Substitutions in a minibinder against peptide deformylase from Candidatus Cloacimonadota

Target sequence: MIQKIRLFGDEVLRKIAEPISPDNPKTKQVVQDLLDTLAVNEEFALAAPQIGHSYRIFIINPIWIEDEDRRTPMVFINPELLEYEGEQFMLEGCLSIPEIYEKVKRAQIVKFRSQDLNGKWKNYTVRELFARAAQHENDHLDGILFVDRISTIRRKLLHGKLKKMASTTKNGVNVG

Starting binder: MKEKLVLYENGKPLRRIIRYFVRVGGDKEEFIDYLKENYEVDEEDLELIERQLKALKEFMEELQ

Modelled complex:
Amino acid sequence: MIQKIRLFGDEVLRKIAEPISPDNPKTKQVVQDLLDTLAVNEEFALAAPQIGHSYRIFIINPIWIEDEDRRTPMVFINPELLEYEGEQFMLEGCLSIPEIYEKVKRAQIVKFRSQDLNGKWKNYTVRELFARAAQHENDHLDGILFVDRISTIRRKLLHGKLKKMASTTKNGVNVG
Amino acid sequence: MKEKLVLYENGKPLRRIIRYFVRVGGDKEEFIDYLKENYEVDEEDLELIERQLKALKEFMEELQ
Repeated sequence: MIQKIRLFGDEVLRKIAEPISPDNPKTKQVVQDLLDTLAVNEEFALAAPQIGHSYRIFIINPIWIEDEDRRTPMVFINPELLEYEGEQFMLEGCLSIPEIYEKVKRAQIVKFRSQDLNGKWKNYTVRELFARAAQHENDHLDGILFVDRISTIRRKLLHGKLKKMASTTKNGVNVG
Repeated sequence: MKEKLVLYENGKPLRRIIRYFVRVGGDKEEFIDYLKENYEVDEEDLELIERQLKALKEFMEELQ
């Protein structure tokens, strides 16, 4: 089912998400909600906390198919980032923090493992954009947002805007 | 006239750019010319963006 994107200031974005068995019926429901919500928003990746599910699941859709998106998004359950190499420094944004884009330093290459929907552990070595995505989405599982990783100068410049956004989010939830 | 390019953001520009990168077969010069023509992109970022998509293409090919 299509879910609401949780915005900056929502407490769910700051929780440490819980591991969950791929066999749990809840896991399939969370994955389906992620898939439906990602498709409507036409996004590259989405983490479960962003749709109000505090579980260690994210999906990445590389959207590499020409006329129709024929590739199923990749599902990552209980991901564990194991090794980091190099660095890259590029603009990031996030559905949960609209209209804010900042350069973020990430590892250039990441080795990680995660379970698929069948519960099988798989190992990945990813680089560049996919490595950035894996690090960004895994941060969501730890309650870390990309604005936590920007320079002190940029953080100070954004402080008022982020504080206003958080206030609007919290007031909207209460009115709601 | 031209929008600023952010690769890791809400999907439509990224999807369009990936489709074009695939269409030109990963030809670096042709892809870079496309970026210059269609987006506001810093000169220093053009090769970095191409590198990002080349790496994505290679990874997806490895999965096949």

All structures and all gains or losses in binding described here were computed, and none was checked by experiment.

Trial 1. E9L/F59Q changed the binder's E9, which hydrogen-bonded to target Y101, and F59, which lay against target M74, V126 and F130. The modelled interaction was essentially unchanged, so the starting design remained the current lead. L9 only grazed the target, while Q59 kept V126 and hydrogen-bonded to the backbone of target R127, perhaps offsetting the lost contacts.

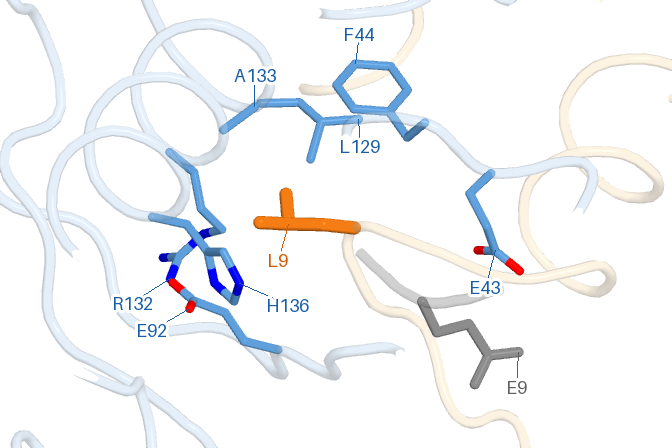
E9L near target E43, F44 and E92, with the old side chain gray, the new one orange and target residues blue. The close-ups each come from a single predicted structure, whose polar contacts are dashed; the description keeps to bonds found in a majority of the models.

Trial 2. E44S/D45L removed two acids from the binder's third helix, where E44 had no stable contact and D45 brushed target K103. The modelled interaction got weaker. Neither new residue engaged the target, and losing negative charge near that lysine may have been the cost.

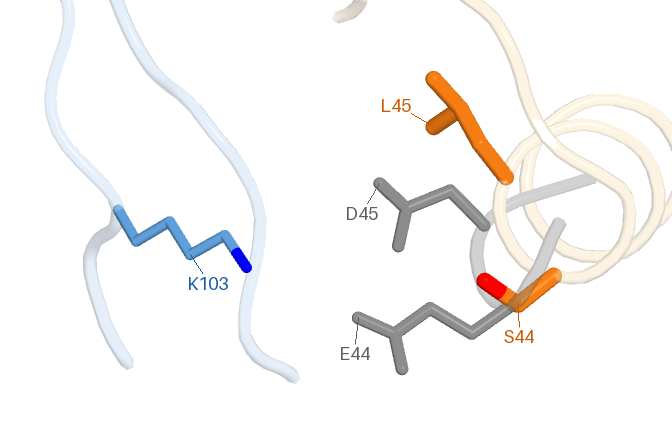
E44S and D45L with target K103.

Trial 3. G11N/D45Q altered D45 again, along with G11, whose backbone hydrogen-bonded to that of target E42. This pair was expected to hurt. N11 merely skimmed target E43, Q45 found no partner, and binder Y8 lost its backbone bond to target G93. A side chain at position 11 may have crowded this close backbone approach.

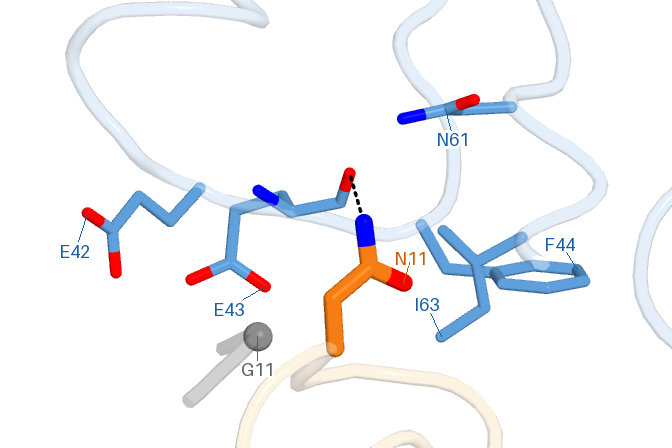
G11N near target E42, E43 and F44.

Trial 4. K12R/I18F/D42S replaced K12, which rested on target E42; I18, on target I63 and W64; and D42, which had no lasting contact. The modelled interaction became much weaker. No reliable bound arrangement emerged, leaving no contacts from which to assign blame.

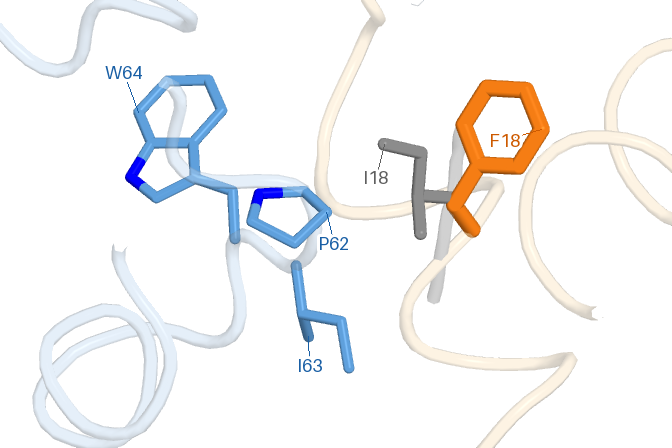
I18F beside target P62, I63 and W64.

Trial 5. In Y8K/A55S, the outgoing Y8 sat among target F44, L129, R132, A133 and H136 and hydrogen-bonded to E137, while A55 touched target R127 and E128. The change was expected to hurt badly. The binder could not be placed with confidence, plausibly because a flexible, charged lysine could not fill the ring's pocket, though A55S may have contributed.

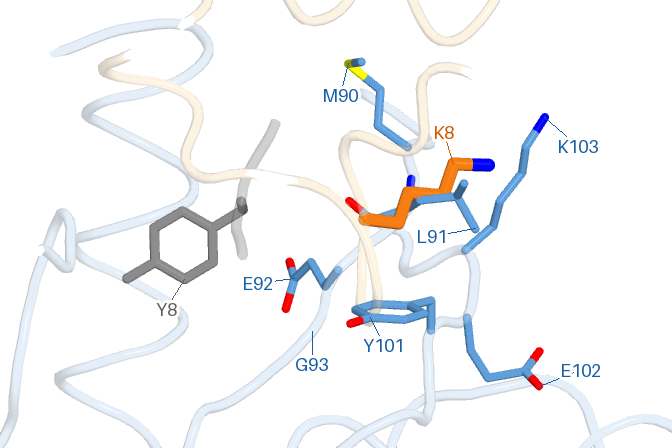
Y8K, overlaid on the earlier design's pose, near target L91, E92 and G93.

Trial 6. I18F/F59Q combined two substitutions seen separately, at I18 (against target I63 and W64) and F59 (against target M74, V126 and F130). The modelled interaction got stronger, and this became the current lead. F18 lay on target I63 and I65, while Q59 retained V126 and F130 and bonded to the R127 backbone. Several binder contacts with target W64 disappeared, and binder E44 gained a salt bridge to target K103. The larger ring probably suited the two isoleucines, but neither substitution was tested alone.

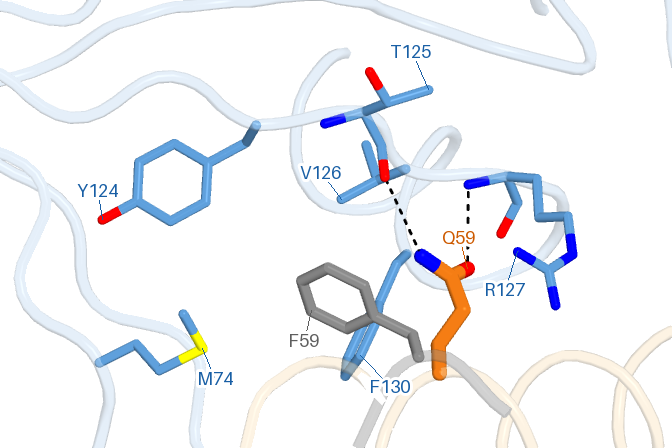
F59Q among target M74, V126, R127 and F130.

Trial 7. Y8F/M60I removed the hydroxyl linking Y8 to target E137 and replaced M60, which touched target P62 and F130. The pair was expected to help and was carried forward. F8 kept the pocket contacts and the backbone bond to target G93, and added target A45; I60 touched only P62. The ring's fit apparently mattered more than the hydroxyl, whose hydrogen bond may not have repaid the cost of shedding water.

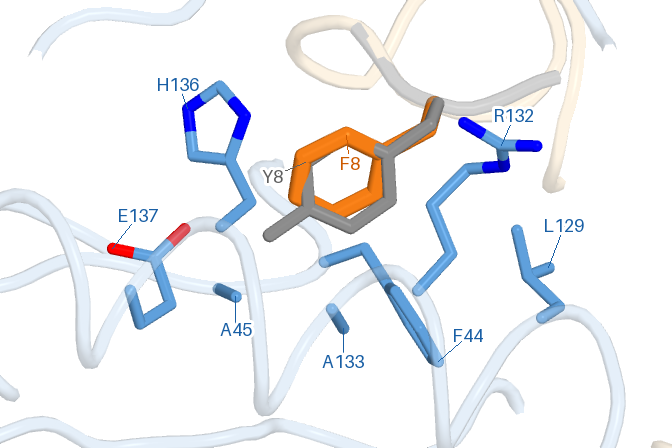
Y8F among target F44, A45, H136 and E137.

Trial 8. K12R/I49V/R51I changed K12, by now without a stable contact; I49, at the edge of target M90; and R51, salt-bridged to target E128. The modelled interaction strengthened, making this the current lead. R12 formed a salt bridge with target E42, V49 and I51 made only glancing contacts, and binder L7 settled on target L129. Arginine's long reach may have made the new ion pair worth more than the one surrendered.

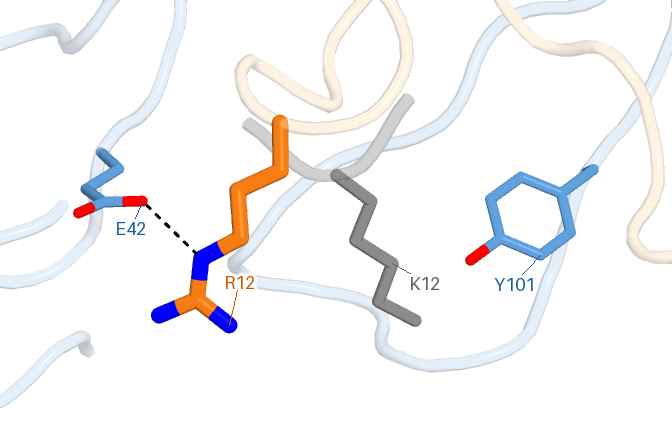
K12R with target E42 and Y101.

Trial 9. E9L/Q52E replaced E9, now near the like-charged target E43, and Q52, which hydrogen-bonded to target Q88, E128 and the L129 backbone. The modelled interaction got far weaker. The binder shifted, L9 moved against target R132, A133 and H136, and binder V6 lost its contacts. E52 kept the backbone bond but placed a negative charge beside E128. That repulsion was the likelier cause, since E9L had been tolerated in trial 1.

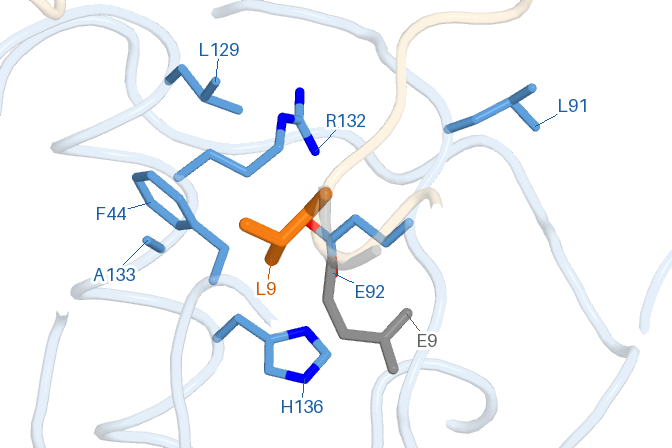
E9L near target L91, E92, R132 and H136.

Trial 10. E9W/I60M put a large ring in place of the acid near target E43 and restored methionine where I60 touched target P62. The result was expected to hurt. W9 lay against target G93 and Y101, M60 regained target F130, and the backbone bond from binder G11 moved from target E43 to E42. These contacts did not explain the decline.

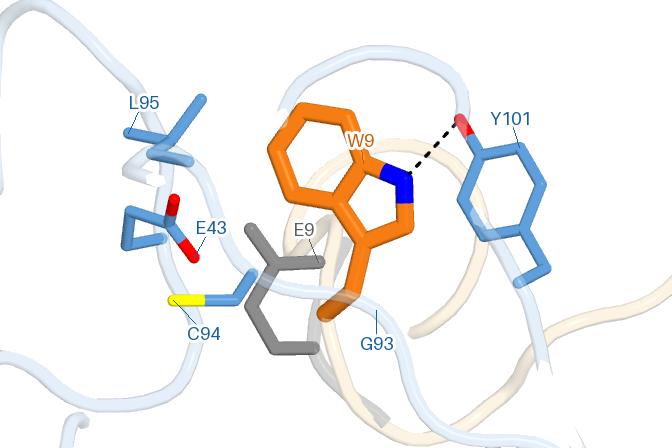
E9W near target E43, G93 and Y101.

Trial 11. L7E/V22M changed two hydrophobic contacts, L7 on target L129 and V22 on target I65. A large drop in the modelled interaction followed. No dependable pose was found; pressing a carboxylate against leucine could have been costly, although the longer methionine could not be cleared.

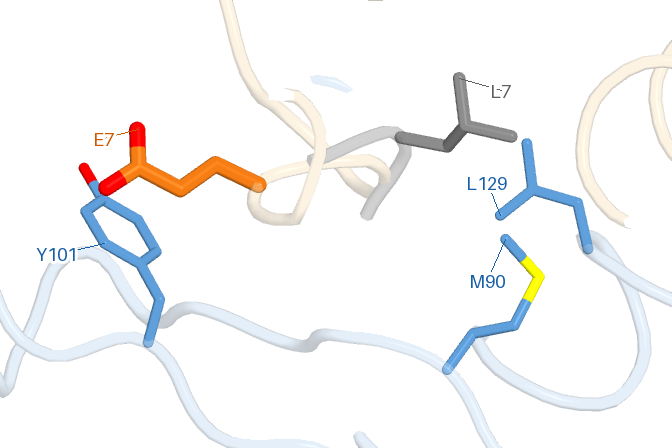
L7E, overlaid on the earlier design's pose, with target M90, Y101 and L129.

Trial 12. D45Q/L56W replaced D45, now salt-bridged to target K103, and L56, which sat against target F44 and F130. This was expected to hurt considerably. Q45 touched target M90 instead, and W56 spread onto target I60, P62 and L129, while binder F8 lost target A45 and R12 lost its packing on target E42. Tryptophan may have been too bulky, compounding the lost salt bridge.

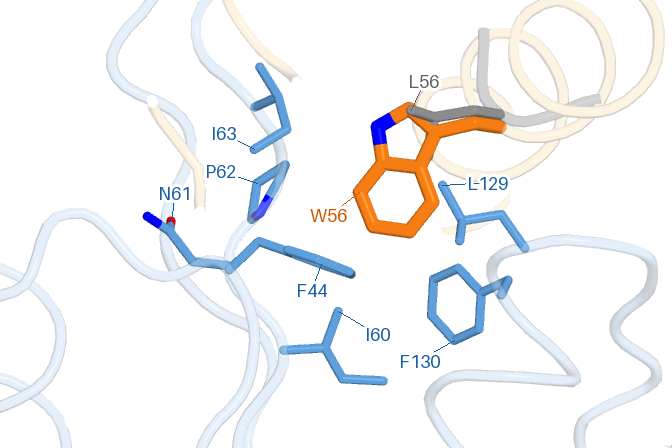
L56W among target F44, P62, L129 and F130.

Trial 13. L14V/Q59E shortened L14, which touched target F44 and L129, and put a charge at Q59, which bonded to the target R127 backbone. The modelled interaction weakened sharply. Without a credible pose the reasons were speculative: valine may have left a gap, and glutamate cannot donate a hydrogen bond as glutamine can.

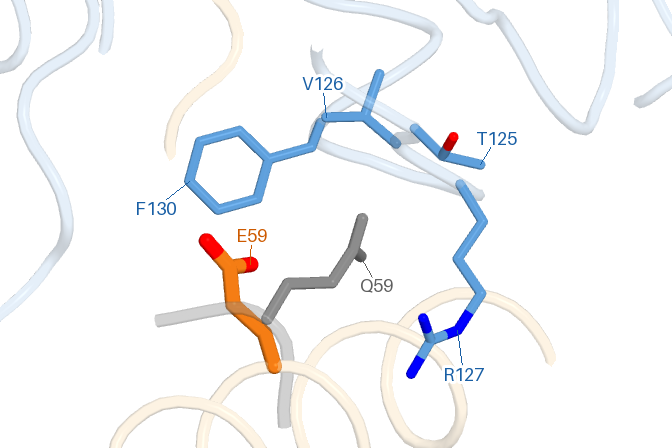
Q59E, overlaid on the earlier design's pose, with target V126, R127 and F130.

Trial 14. K4R/D42L changed K4, which grazed target Y101, and D42, now salt-bridged to target K103. The modelled interaction got much weaker. R4 reached target L91, but L42 made no stable contact, and binder D45 also lost its bridge to K103. Disrupting this acidic cluster was the likely cost, and D42S may have done similar harm in trial 4.

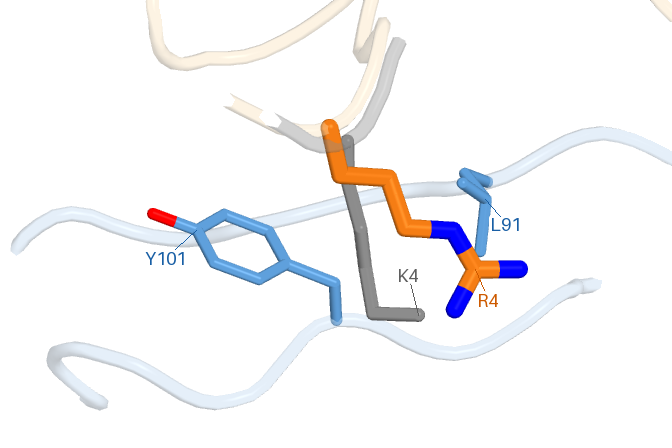
K4R with target L91 and Y101.

Trial 15. R15Y/L56F/Q59Y introduced aromatics at R15 (on target I63), L56 (on target F44 and F130) and Q59 (on target V126, R127 and F130). Together they were expected to hurt severely. No trustworthy complex resulted, possibly because the rings overcrowded the interface.

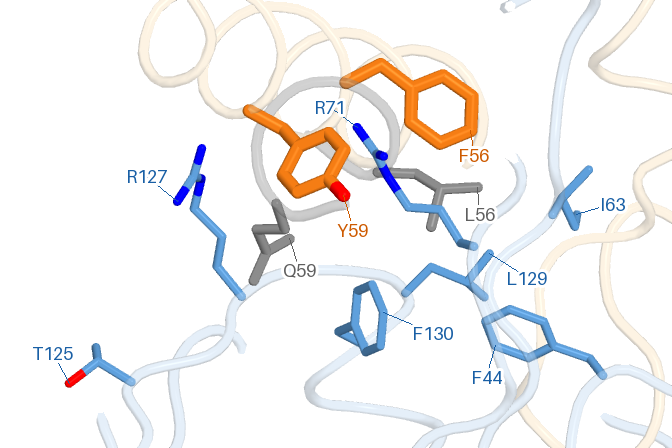
L56F and Q59Y, overlaid on the earlier design's pose, near target F44, R127 and F130.

Trial 16. V6W/E58D/E62Q altered V6, which touched target L91, E92 and Y101, and two glutamates salt-bridged to target R127. The modelled interaction was far weaker. W6 lost E92, and neither D58 nor Q62 held the arginine, presumably because one was too short and the other uncharged.

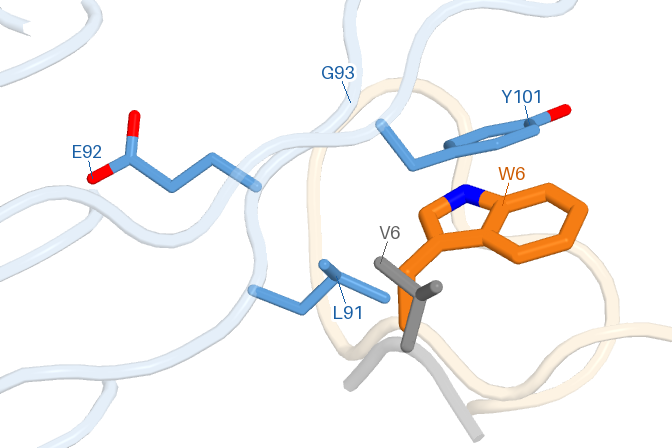
V6W among target L91, E92 and Y101.

Trial 17. E9P/Q59F replaced the acid near target E43 and the glutamine bonded to the target R127 backbone. The pair was expected to hurt. P9 made backbone contact with target F44, and F59 regained target M74 but lost the R127 bond. Binder V6 and L56 also lost packing, perhaps because proline reshaped the loop.

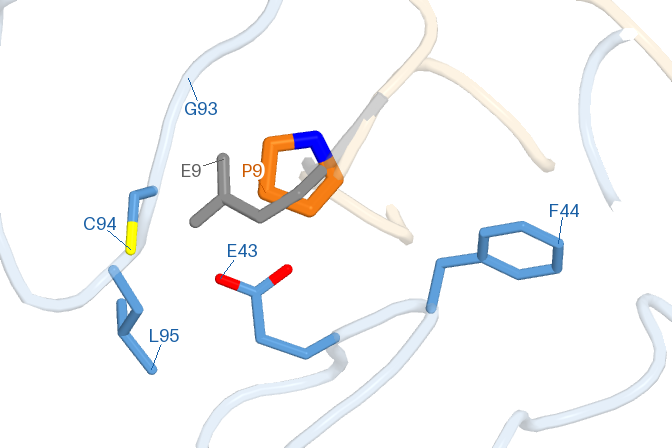
E9P near target E43, F44 and G93.

Trial 18. F8Y/Q59F restored two starting residues, in place of F8 in its pocket and Q59 beside target R127. The modelled interaction weakened greatly. Y8 recovered the bond to target E137 but lost A45, F59 lacked the R127 bond, and binder D42 lost its bridge to target K103. This agreed with trials 6 and 7 without separating the two positions.

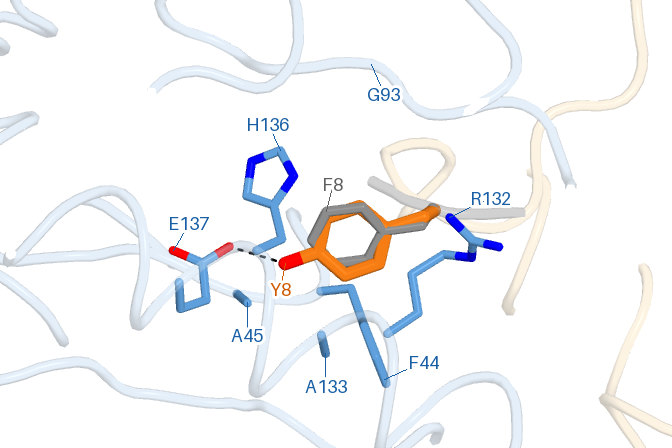
F8Y among target F44, A45, H136 and E137.

The best design came from trial 8 and carried Y8F/K12R/I18F/I49V/R51I/F59Q/M60I. Its modelled interaction was far stronger than that of the starting binder.

Final binder: MKEKLVLFENGRPLRRIFRYFVRVGGDKEEFIDYLKENYEVDEEDLELVEIQLKALKEQIEELQ

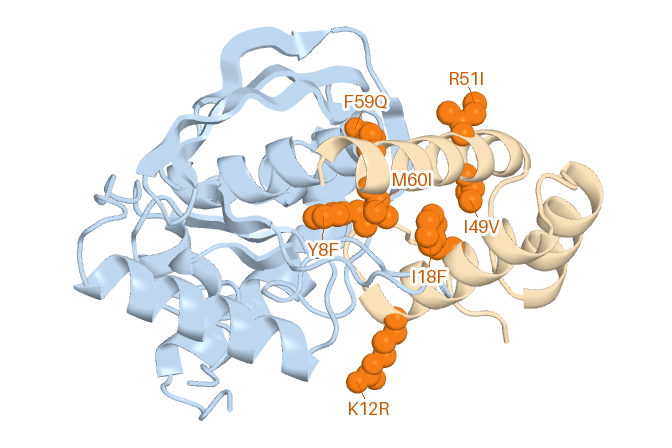
The final complex, with the target pale blue, the binder pale orange and side chains differing from the start as orange spheres.

Because substitutions came in groups, the preferences at single positions remain inferences. The predictions favored phenylalanine at binder position 8, in the pocket lined by target F44, A45, L129, R132, A133 and H136, with its backbone bonded to G93. Around it they favored modest aliphatic residues (binder V6, L7, L14 and L56), glycine at 11, and F18 on target I63 and I65. Binder Q52 and Q59 supplied neutral amides for hydrogen bonds to the target backbone at L129 and R127. Charges were best matched: binder R12 to target E42, binder D42, E44 and D45 to target K103, and binder E58 and E62 to target R127. The predictions argued against charge at binder positions 7, 8, 52 and 59, large rings at 6 and 56, and removing the acids that faced the target's K103 and R127.